Researcher: The target is the archaeal hydrogenase maturation factor HypA: MVHEWALAESIVKTVLDIAKERKIKSVLSVEIAIGQLQQIELDILKDALNELKRGTLLEKAKFIFVEEEAEFQCRNCNNIWKFSDVKKDLKADEAEAIHFIPELAHVFIKCPRCGSPDFIVLKGRGIRISAIRGVTNGSPSFDNS

The starting antibody Fv, numbered sequentially along each chain, is: VH: QVQLQESGPGLVKPSETLSLTCTVSGDSLDFYYYHWVRQAPGKGLEWLGVIYFDGRTHYNTPFTSRLTISVDTSKNQFSLKLSSVTAADTAVYYCARLDLLSFAHWGQGTLVTVSS VL: EIVLTQSPDFQSVTPKEKVTITCRASQSVRYNLHWYQQKPDQSPKLLIKHAAMLESGIPSRFSGSGSGTDFTLTINSLEAEDAATYYCQQSSGYPYTFGQGTKLEIK

Here is the predicted structure of the unmutated complex.
Amino acid sequence: MVHEWALAESIVKTVLDIAKERKIKSVLSVEIAIGQLQQIELDILKDALNELKRGTLLEKAKFIFVEEEAEFQCRNCNNIWKFSDVKKDLKADEAEAIHFIPELAHVFIKCPRCGSPDFIVLKGRGIRISAIRGVTNGSPSFDNS
Amino acid sequence: QVQLQESGPGLVKPSETLSLTCTVSGDSLDFYYYHWVRQAPGKGLEWLGVIYFDGRTHYNTPFTSRLTISVDTSKNQFSLKLSSVTAADTAVYYCARLDLLSFAHWGQGTLVTVSS
Amino acid sequence: EIVLTQSPDFQSVTPKEKVTITCRASQSVRYNLHWYQQKPDQSPKLLIKHAAMLESGIPSRFSGSGSGTDFTLTINSLEAEDAATYYCQQSSGYPYTFGQGTKLEIK
Repeated sequence: MVHEWALAESIVKTVLDIAKERKIKSVLSVEIAIGQLQQIELDILKDALNELKRGTLLEKAKFIFVEEEAEFQCRNCNNIWKFSDVKKDLKADEAEAIHFIPELAHVFIKCPRCGSPDFIVLKGRGIRISAIRGVTNGSPSFDNS
Repeated sequence: QVQLQESGPGLVKPSETLSLTCTVSGDSLDFYYYHWVRQAPGKGLEWLGVIYFDGRTHYNTPFTSRLTISVDTSKNQFSLKLSSVTAADTAVYYCARLDLLSFAHWGQGTLVTVSS
Repeated sequence: EIVLTQSPDFQSVTPKEKVTITCRASQSVRYNLHWYQQKPDQSPKLLIKHAAMLESGIPSRFSGSGSGTDFTLTINSLEAEDAATYYCQQSSGYPYTFGQGTKLEIK
């Protein structure tokens, strides 16, 4: 609850700061990339964003959410792979368990090249603003952050 | 960083118009809603109304016939006019900025006394 | 109009004790309930936003809880400087409204 609201506050403040720097007069949409392994209550984040945008330049803006796929690197053989490269080898309950408790990735996932369970997560954690679409001086503009 | 400061006459005669200006420094008006709140001596806080950067307003119900809030973006100021004042309008008047649905920034307040 | 009712109206408290102030809304405001501290001749100061989020620079002895219609401000170990009037405020809908205030004094 508090974490999603604090994150929503940070997102709104960041978009407003970018809009000021880029002289955006109207924000049409904000795209938010959420890591596949990021533990977050998305419905709570959406609700917080819709409340916190009221009374700001973002009041009529649309929030768009996209998933950033997890990537891993084996510490044994340096192989790099994506979650989709190994998802078919997981039981349905294992894949779902990783979704709710991302730390379980180290229990169920092994390097597809050497079989080692010892790897690091390169991508798939965190939340970032991936695009802001708006209008300046009567013309649409696009900004990737 | 953002600072708000109220200014205007501290004494207004009954039936006349109370007029105040809030000067905003350290940030532009362009991204936030700005509010007026008052407090009668010894009493609680009373919300009066809001204006946002495109000039739209919303007033608390008892004030809809007497209250005008306006904005001058070129001076980074917004203002309050309350017509037909009585002793009941004696109060400290605050300007405030709404920051993500809460009032994080307030002016220092200015006392306006309605007296003959 | 959403009416906010605080309890108590007044409380005299011994330093270091726990203080609890409640705010009840006449209809749900979800999490759009904020707490302010006001000392004599000063502007209100934001303490807690969105029911439970501590504002930057506010001591950790202050906390908030609740959602919907029932909210609580807690001061875990009262300091002398906490003597003030406390207000809840809703931003769920216009007109924005404040509670009537709770005055805390030090015994």

Modeller: All structures and binding outcomes here are computed predictions, not measurements.

Researcher: Heavy-chain Asp99, in CDR-H3, only grazes target Lys13. Does p.Asp99Arg make the antibody bind better?

Modeller: No, it is predicted to bind far worse than the parent, meaning the best design so far. No reliable pose emerges, but arginine may be repelled by the lysine.

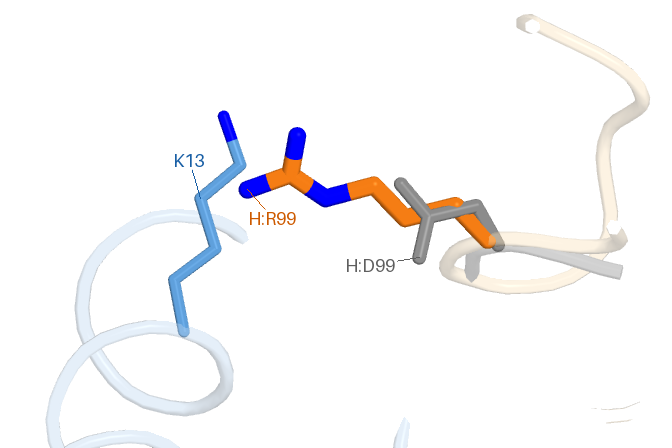
Heavy-chain p.Asp99Arg beside target Lys13, with the old side chain gray, the new one orange and the target blue. Here and below, any dashes link polar atoms that lie close in one sampled model; only those that persist from model to model count as bonds in the text.

Researcher: How does heavy-chain p.Asp99Gln, a neutral swap at that same spot by Lys13, change binding?

Modeller: It sharply erodes predicted binding, and its contacts are uncertain. Since neutral and positive replacements both suffer, the negative charge probably matters more than the faint contact suggests.

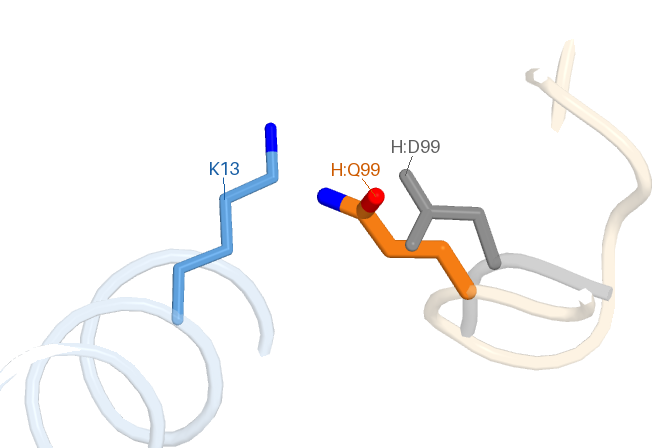
Heavy-chain p.Asp99Gln beside target Lys13.

Researcher: Light-chain Tyr31 rests on target Met1 and Trp5, and light-chain His50 on Trp5 and Leu52. Is p.Tyr31Ile/p.His50Asp a downgrade from the parent?

Modeller: Yes, a steep predicted downgrade, without a trustworthy pose. Losing both rings around Trp5 may be the cause, though neither swap can be blamed individually.

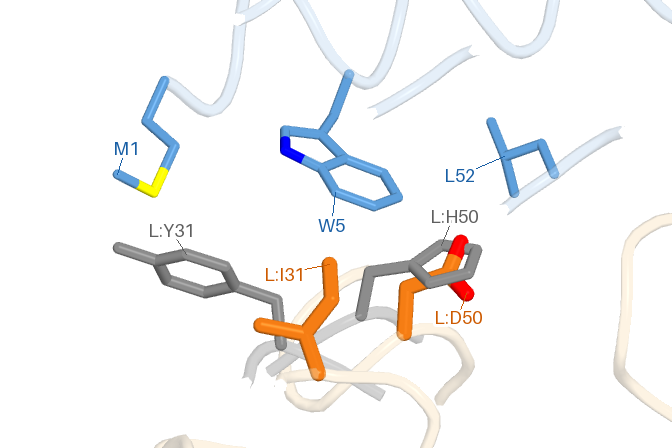
Light-chain p.Tyr31Ile/p.His50Asp with target Met1, Trp5 and Leu52.

Researcher: Heavy-chain Asp27, in CDR-H1, forms a salt bridge with target Lys20. Does the p.Asp27Met variant bind less or more avidly?

Modeller: Much less avidly, by prediction. Methionine cannot be placed with confidence, but it has no charge to offer the lysine, which likely explains the loss.

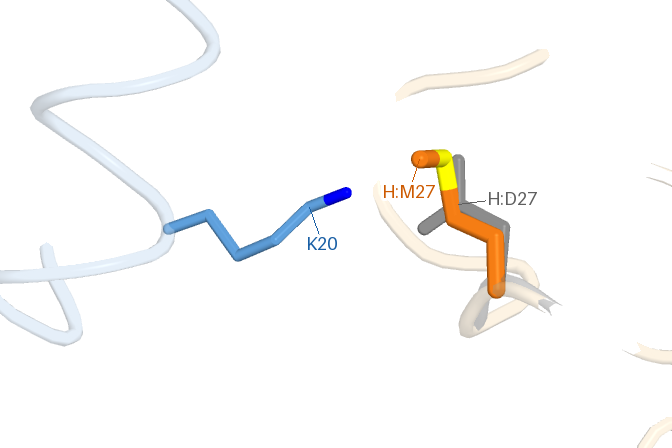
Heavy-chain p.Asp27Met laid onto the parent's pose, with target Lys20.

Researcher: Heavy-chain Asp30 brushes target Lys25, while light-chain Ser91 has a backbone hydrogen bond to target Arg54. Does heavy-chain p.Asp30Tyr/light-chain p.Ser91Asp improve binding?

Modeller: No, computed binding falls a long way, and the arrangement is unresolved. Removing an acid near Lys25 could hurt, as could disturbing CDR-L3 at Arg54, but this variant cannot separate the two.

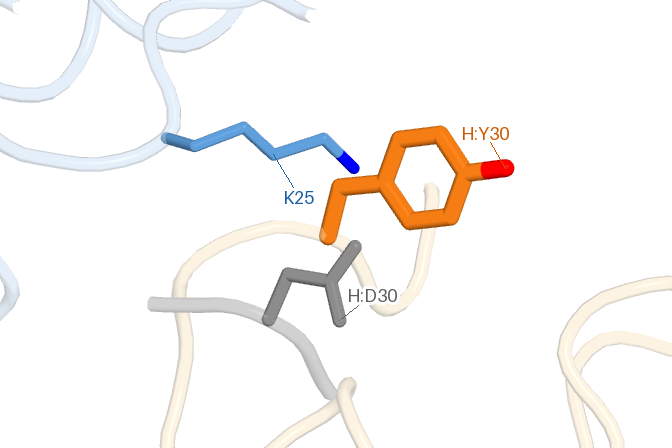
Heavy-chain p.Asp30Tyr beside target Lys25.

Researcher: Heavy-chain Leu101 lies against target Glu51, Leu52 and Arg54, and light-chain Met53 against target Trp5 and Ala6. What does heavy-chain p.Leu101Ser/light-chain p.Met53Gly do to binding?

Modeller: It severely weakens modelled binding and leaves no dependable pose. Both swaps strip away nonpolar bulk, so lost packing at either site or both is plausible.

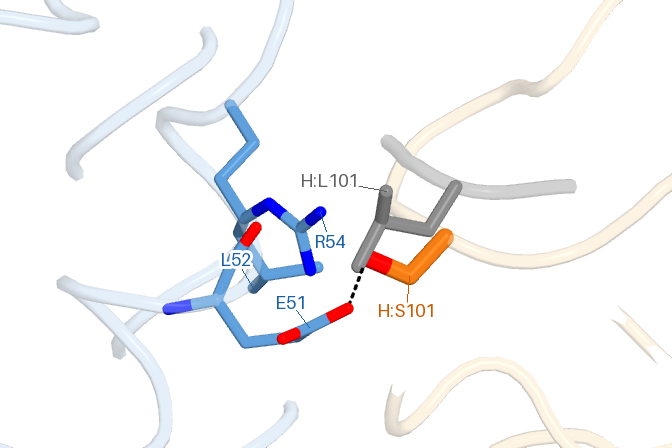
Heavy-chain p.Leu101Ser with target Glu51, Leu52 and Arg54.

Researcher: Back at heavy-chain Asp27, the partner of target Lys20, should p.Asp27Phe count as a downgrade?

Modeller: Yes, a predicted downgrade, though milder than with methionine. The pose is too uncertain to explain that difference. Both hydrophobic replacements give up the salt bridge, which suggests the acid is worth keeping.

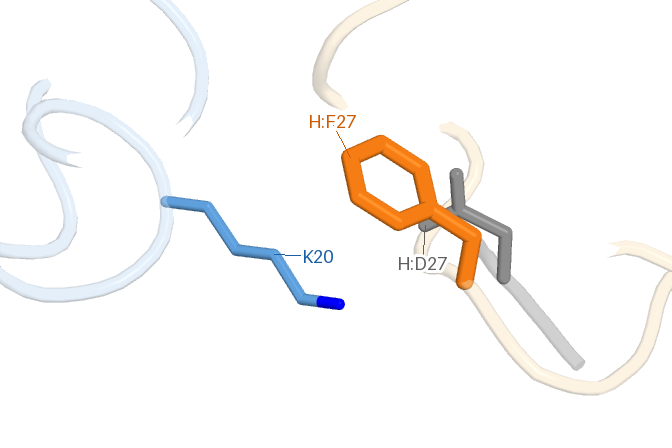
Heavy-chain p.Asp27Phe beside target Lys20.

Researcher: Heavy-chain Phe31, in CDR-H1, presses against target Ala19, Lys20 and Leu57. Does p.Phe31Asp bind less or more tightly than the parent?

Modeller: Far less tightly, the prediction says, with no clear placement. Despite the nearby lysine, this patch is largely nonpolar, and burying a carboxylate there is probably costly.

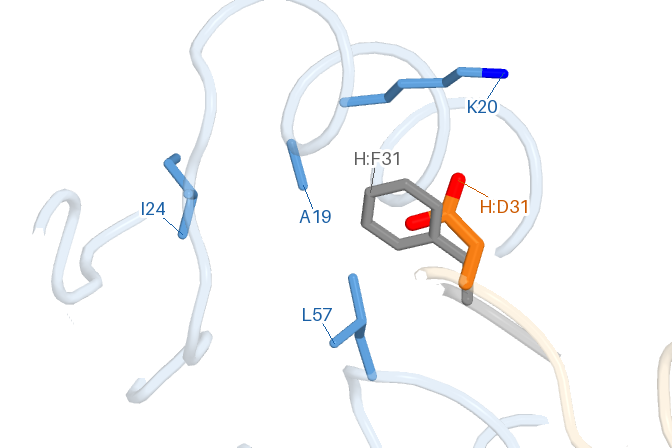
Heavy-chain p.Phe31Asp with target Ala19, Lys20, Ile24 and Leu57.

Researcher: Light-chain Met53, in CDR-L2, covers target Trp5 and Ala6. Does p.Met53Lys on its own help binding?

Modeller: No, binding is expected to be far worse. The new contacts are unknown, but lysine's charged tip presumably suits this nonpolar stretch of helix less well than methionine does.

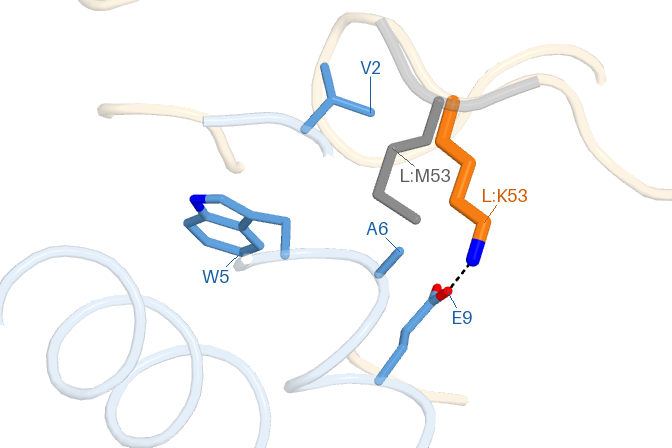
Light-chain p.Met53Lys with target Val2, Trp5, Ala6 and Glu9.

Researcher: How does heavy-chain p.Leu101Thr affect binding, where the CDR-H3 leucine meets target Glu51, Leu52 and Arg54?

Modeller: It cuts predicted binding heavily, and no convincing pose results. Threonine is shorter and more polar, so it probably cannot fill the space that leucine occupies.

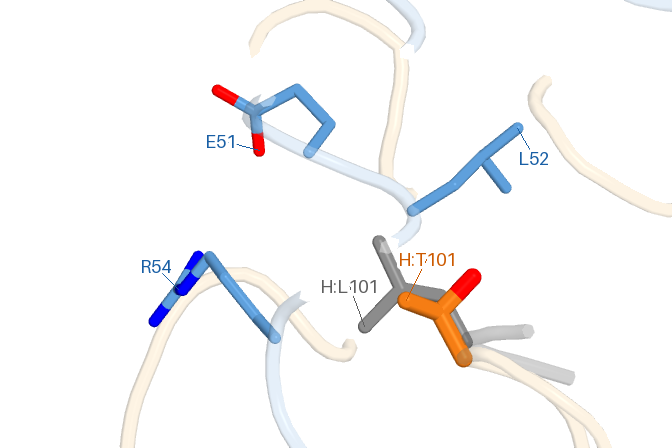
Heavy-chain p.Leu101Thr with target Glu51, Leu52 and Arg54.

Researcher: Light-chain Ser92, in CDR-L3, makes only glancing contact with target Arg54. Is p.Ser92Glu a step down from the parent?

Modeller: Yes, a step down in the predictions, so the starting design remains the parent. Glutamate could in principle pair with arginine, but no reliable pose supports that, and the contacts do not explain the loss.

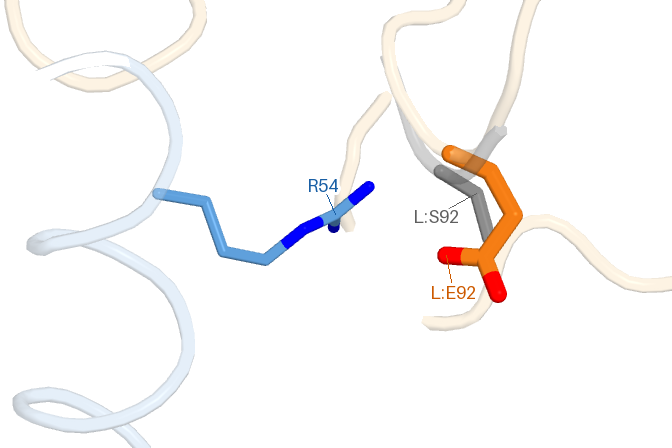
Light-chain p.Ser92Glu beside target Arg54.

Researcher: Returning to heavy-chain Phe31, against target Ala19, Lys20 and Leu57, does p.Phe31Val bind less or more avidly?

Modeller: More avidly, by prediction, and this variant becomes the parent. Valine touches target Leu16, Lys20 and Leu57, and its backbone hydrogen-bonds to that of Leu57. Heavy-chain Asp30 gains a salt bridge with Lys20, while heavy-chain Tyr33 picks up target Thr56 and loses its hydrogen bond to Glu59.

A smaller side chain may let the loop settle closer. Given the aspartate result, it apparently needs to stay nonpolar too.

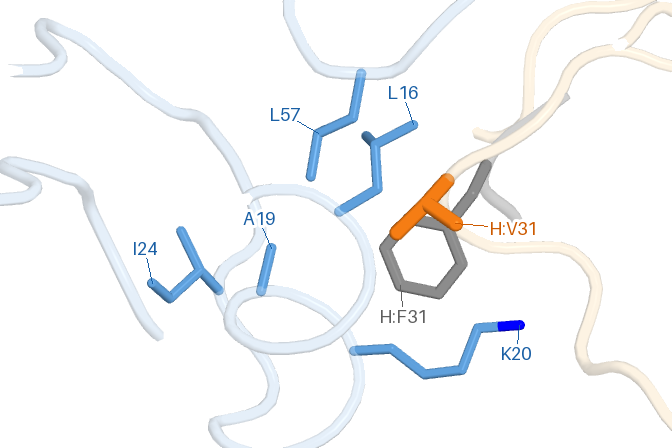
Heavy-chain p.Phe31Val with target Leu16, Ala19, Lys20, Ile24 and Leu57.

Researcher: Heavy-chain Tyr33 now leans on Gly55 and Thr56 in a target loop. Does p.Tyr33Ser make the antibody bind better?

Modeller: Yes, predicted binding goes up, and the swap joins Val31 in the parent. Serine hardly reaches Gly55, but heavy-chain CDR-H2 engages further: Tyr52 meets target Gly55, Phe53 meets target Thr56, and Arg56 forms a salt bridge with target Glu59. The bridge from heavy-chain Asp30 to target Lys20 is lost. Removing the bulky ring plausibly lets its neighbours approach the loop.

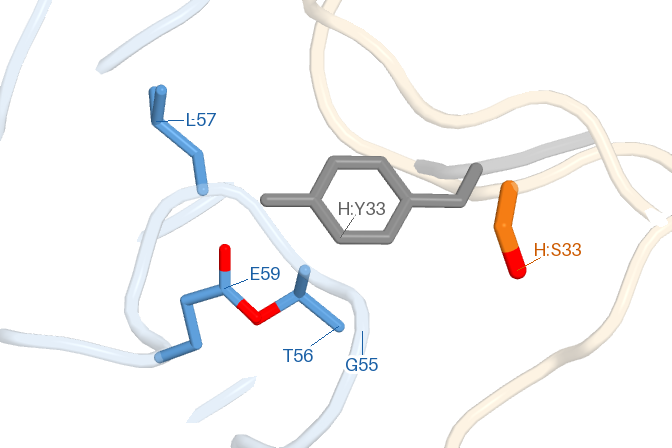
Heavy-chain p.Tyr33Ser with target Gly55, Thr56, Leu57 and Glu59.

Researcher: Heavy-chain Tyr52 sits on target Gly55, and heavy-chain Phe53 on target Thr56, Leu57 and Glu59. How does p.Tyr52Asp/p.Phe53Tyr change binding?

Modeller: It boosts modelled binding, and both swaps are kept. Tyr53 retains the phenylalanine's contacts, and heavy-chain Ser33 gains a backbone-to-backbone hydrogen bond with Gly55. Asp52 lies near Glu59, normally an unfavorable pairing of like charges. A closer backbone fit may outweigh that, but neither swap can take the credit alone.

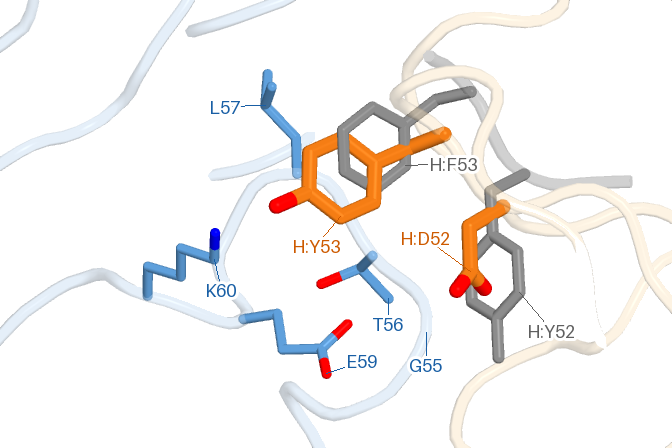
Heavy-chain p.Tyr52Asp/p.Phe53Tyr with target Gly55, Thr56, Leu57, Glu59 and Lys60.

Researcher: Which design comes out best overall?

Modeller: The one carrying heavy-chain p.Phe31Val/p.Tyr33Ser/p.Tyr52Asp/p.Phe53Tyr. It is predicted to bind far better than the start, with moderate confidence in its interface. Its sequence is: VH: QVQLQESGPGLVKPSETLSLTCTVSGDSLDVYSYHWVRQAPGKGLEWLGVIDYDGRTHYNTPFTSRLTISVDTSKNQFSLKLSSVTAADTAVYYCARLDLLSFAHWGQGTLVTVSS VL: EIVLTQSPDFQSVTPKEKVTITCRASQSVRYNLHWYQQKPDQSPKLLIKHAAMLESGIPSRFSGSGSGTDFTLTINSLEAEDAATYYCQQSSGYPYTFGQGTKLEIK

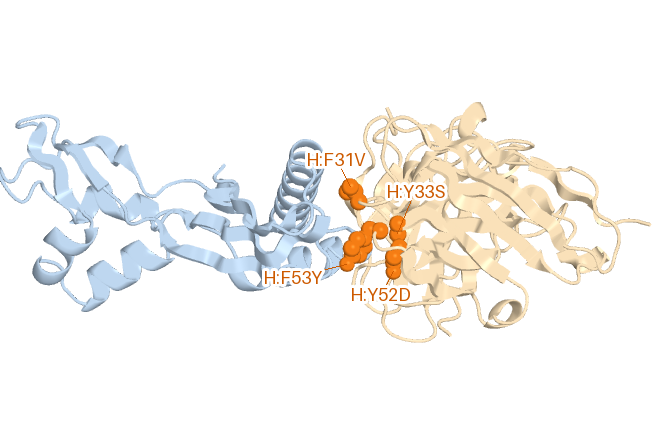
The whole final complex, with the target pale blue, the antibody pale orange and the side chains that differ from the start as orange spheres.

Researcher: What does this target want from a binder?

Modeller: The predictions favor a close fit to the target loop from Gly55 to Glu59. On the heavy chain, that means a compact nonpolar residue at 31 and a small one at 33, both making backbone hydrogen bonds, plus an aromatic ring at 53. Asp52 is supported only together with Tyr53.

They also favor keeping heavy-chain acids near the target's lysines: Asp27 for Lys20, Asp99 near Lys13 and, less certainly, Asp30, which bridges to Lys25 in the final model. Heavy-chain Leu101 and light-chain Met53 supply nonpolar packing, and the light-chain rings of Tyr31 and His50 meet target Trp5. Other contacts persist but are never varied, including heavy-chain Leu100 against target Val12, light-chain Arg30 and Asn32 with target Glu51, and light-chain Lys49 with target Glu9.

The predictions disfavor removing those acids, putting charges on the nonpolar patches, trading heavy-chain Leu101 for a small polar residue, and adding an acid to CDR-L3 merely because target Arg54 is nearby.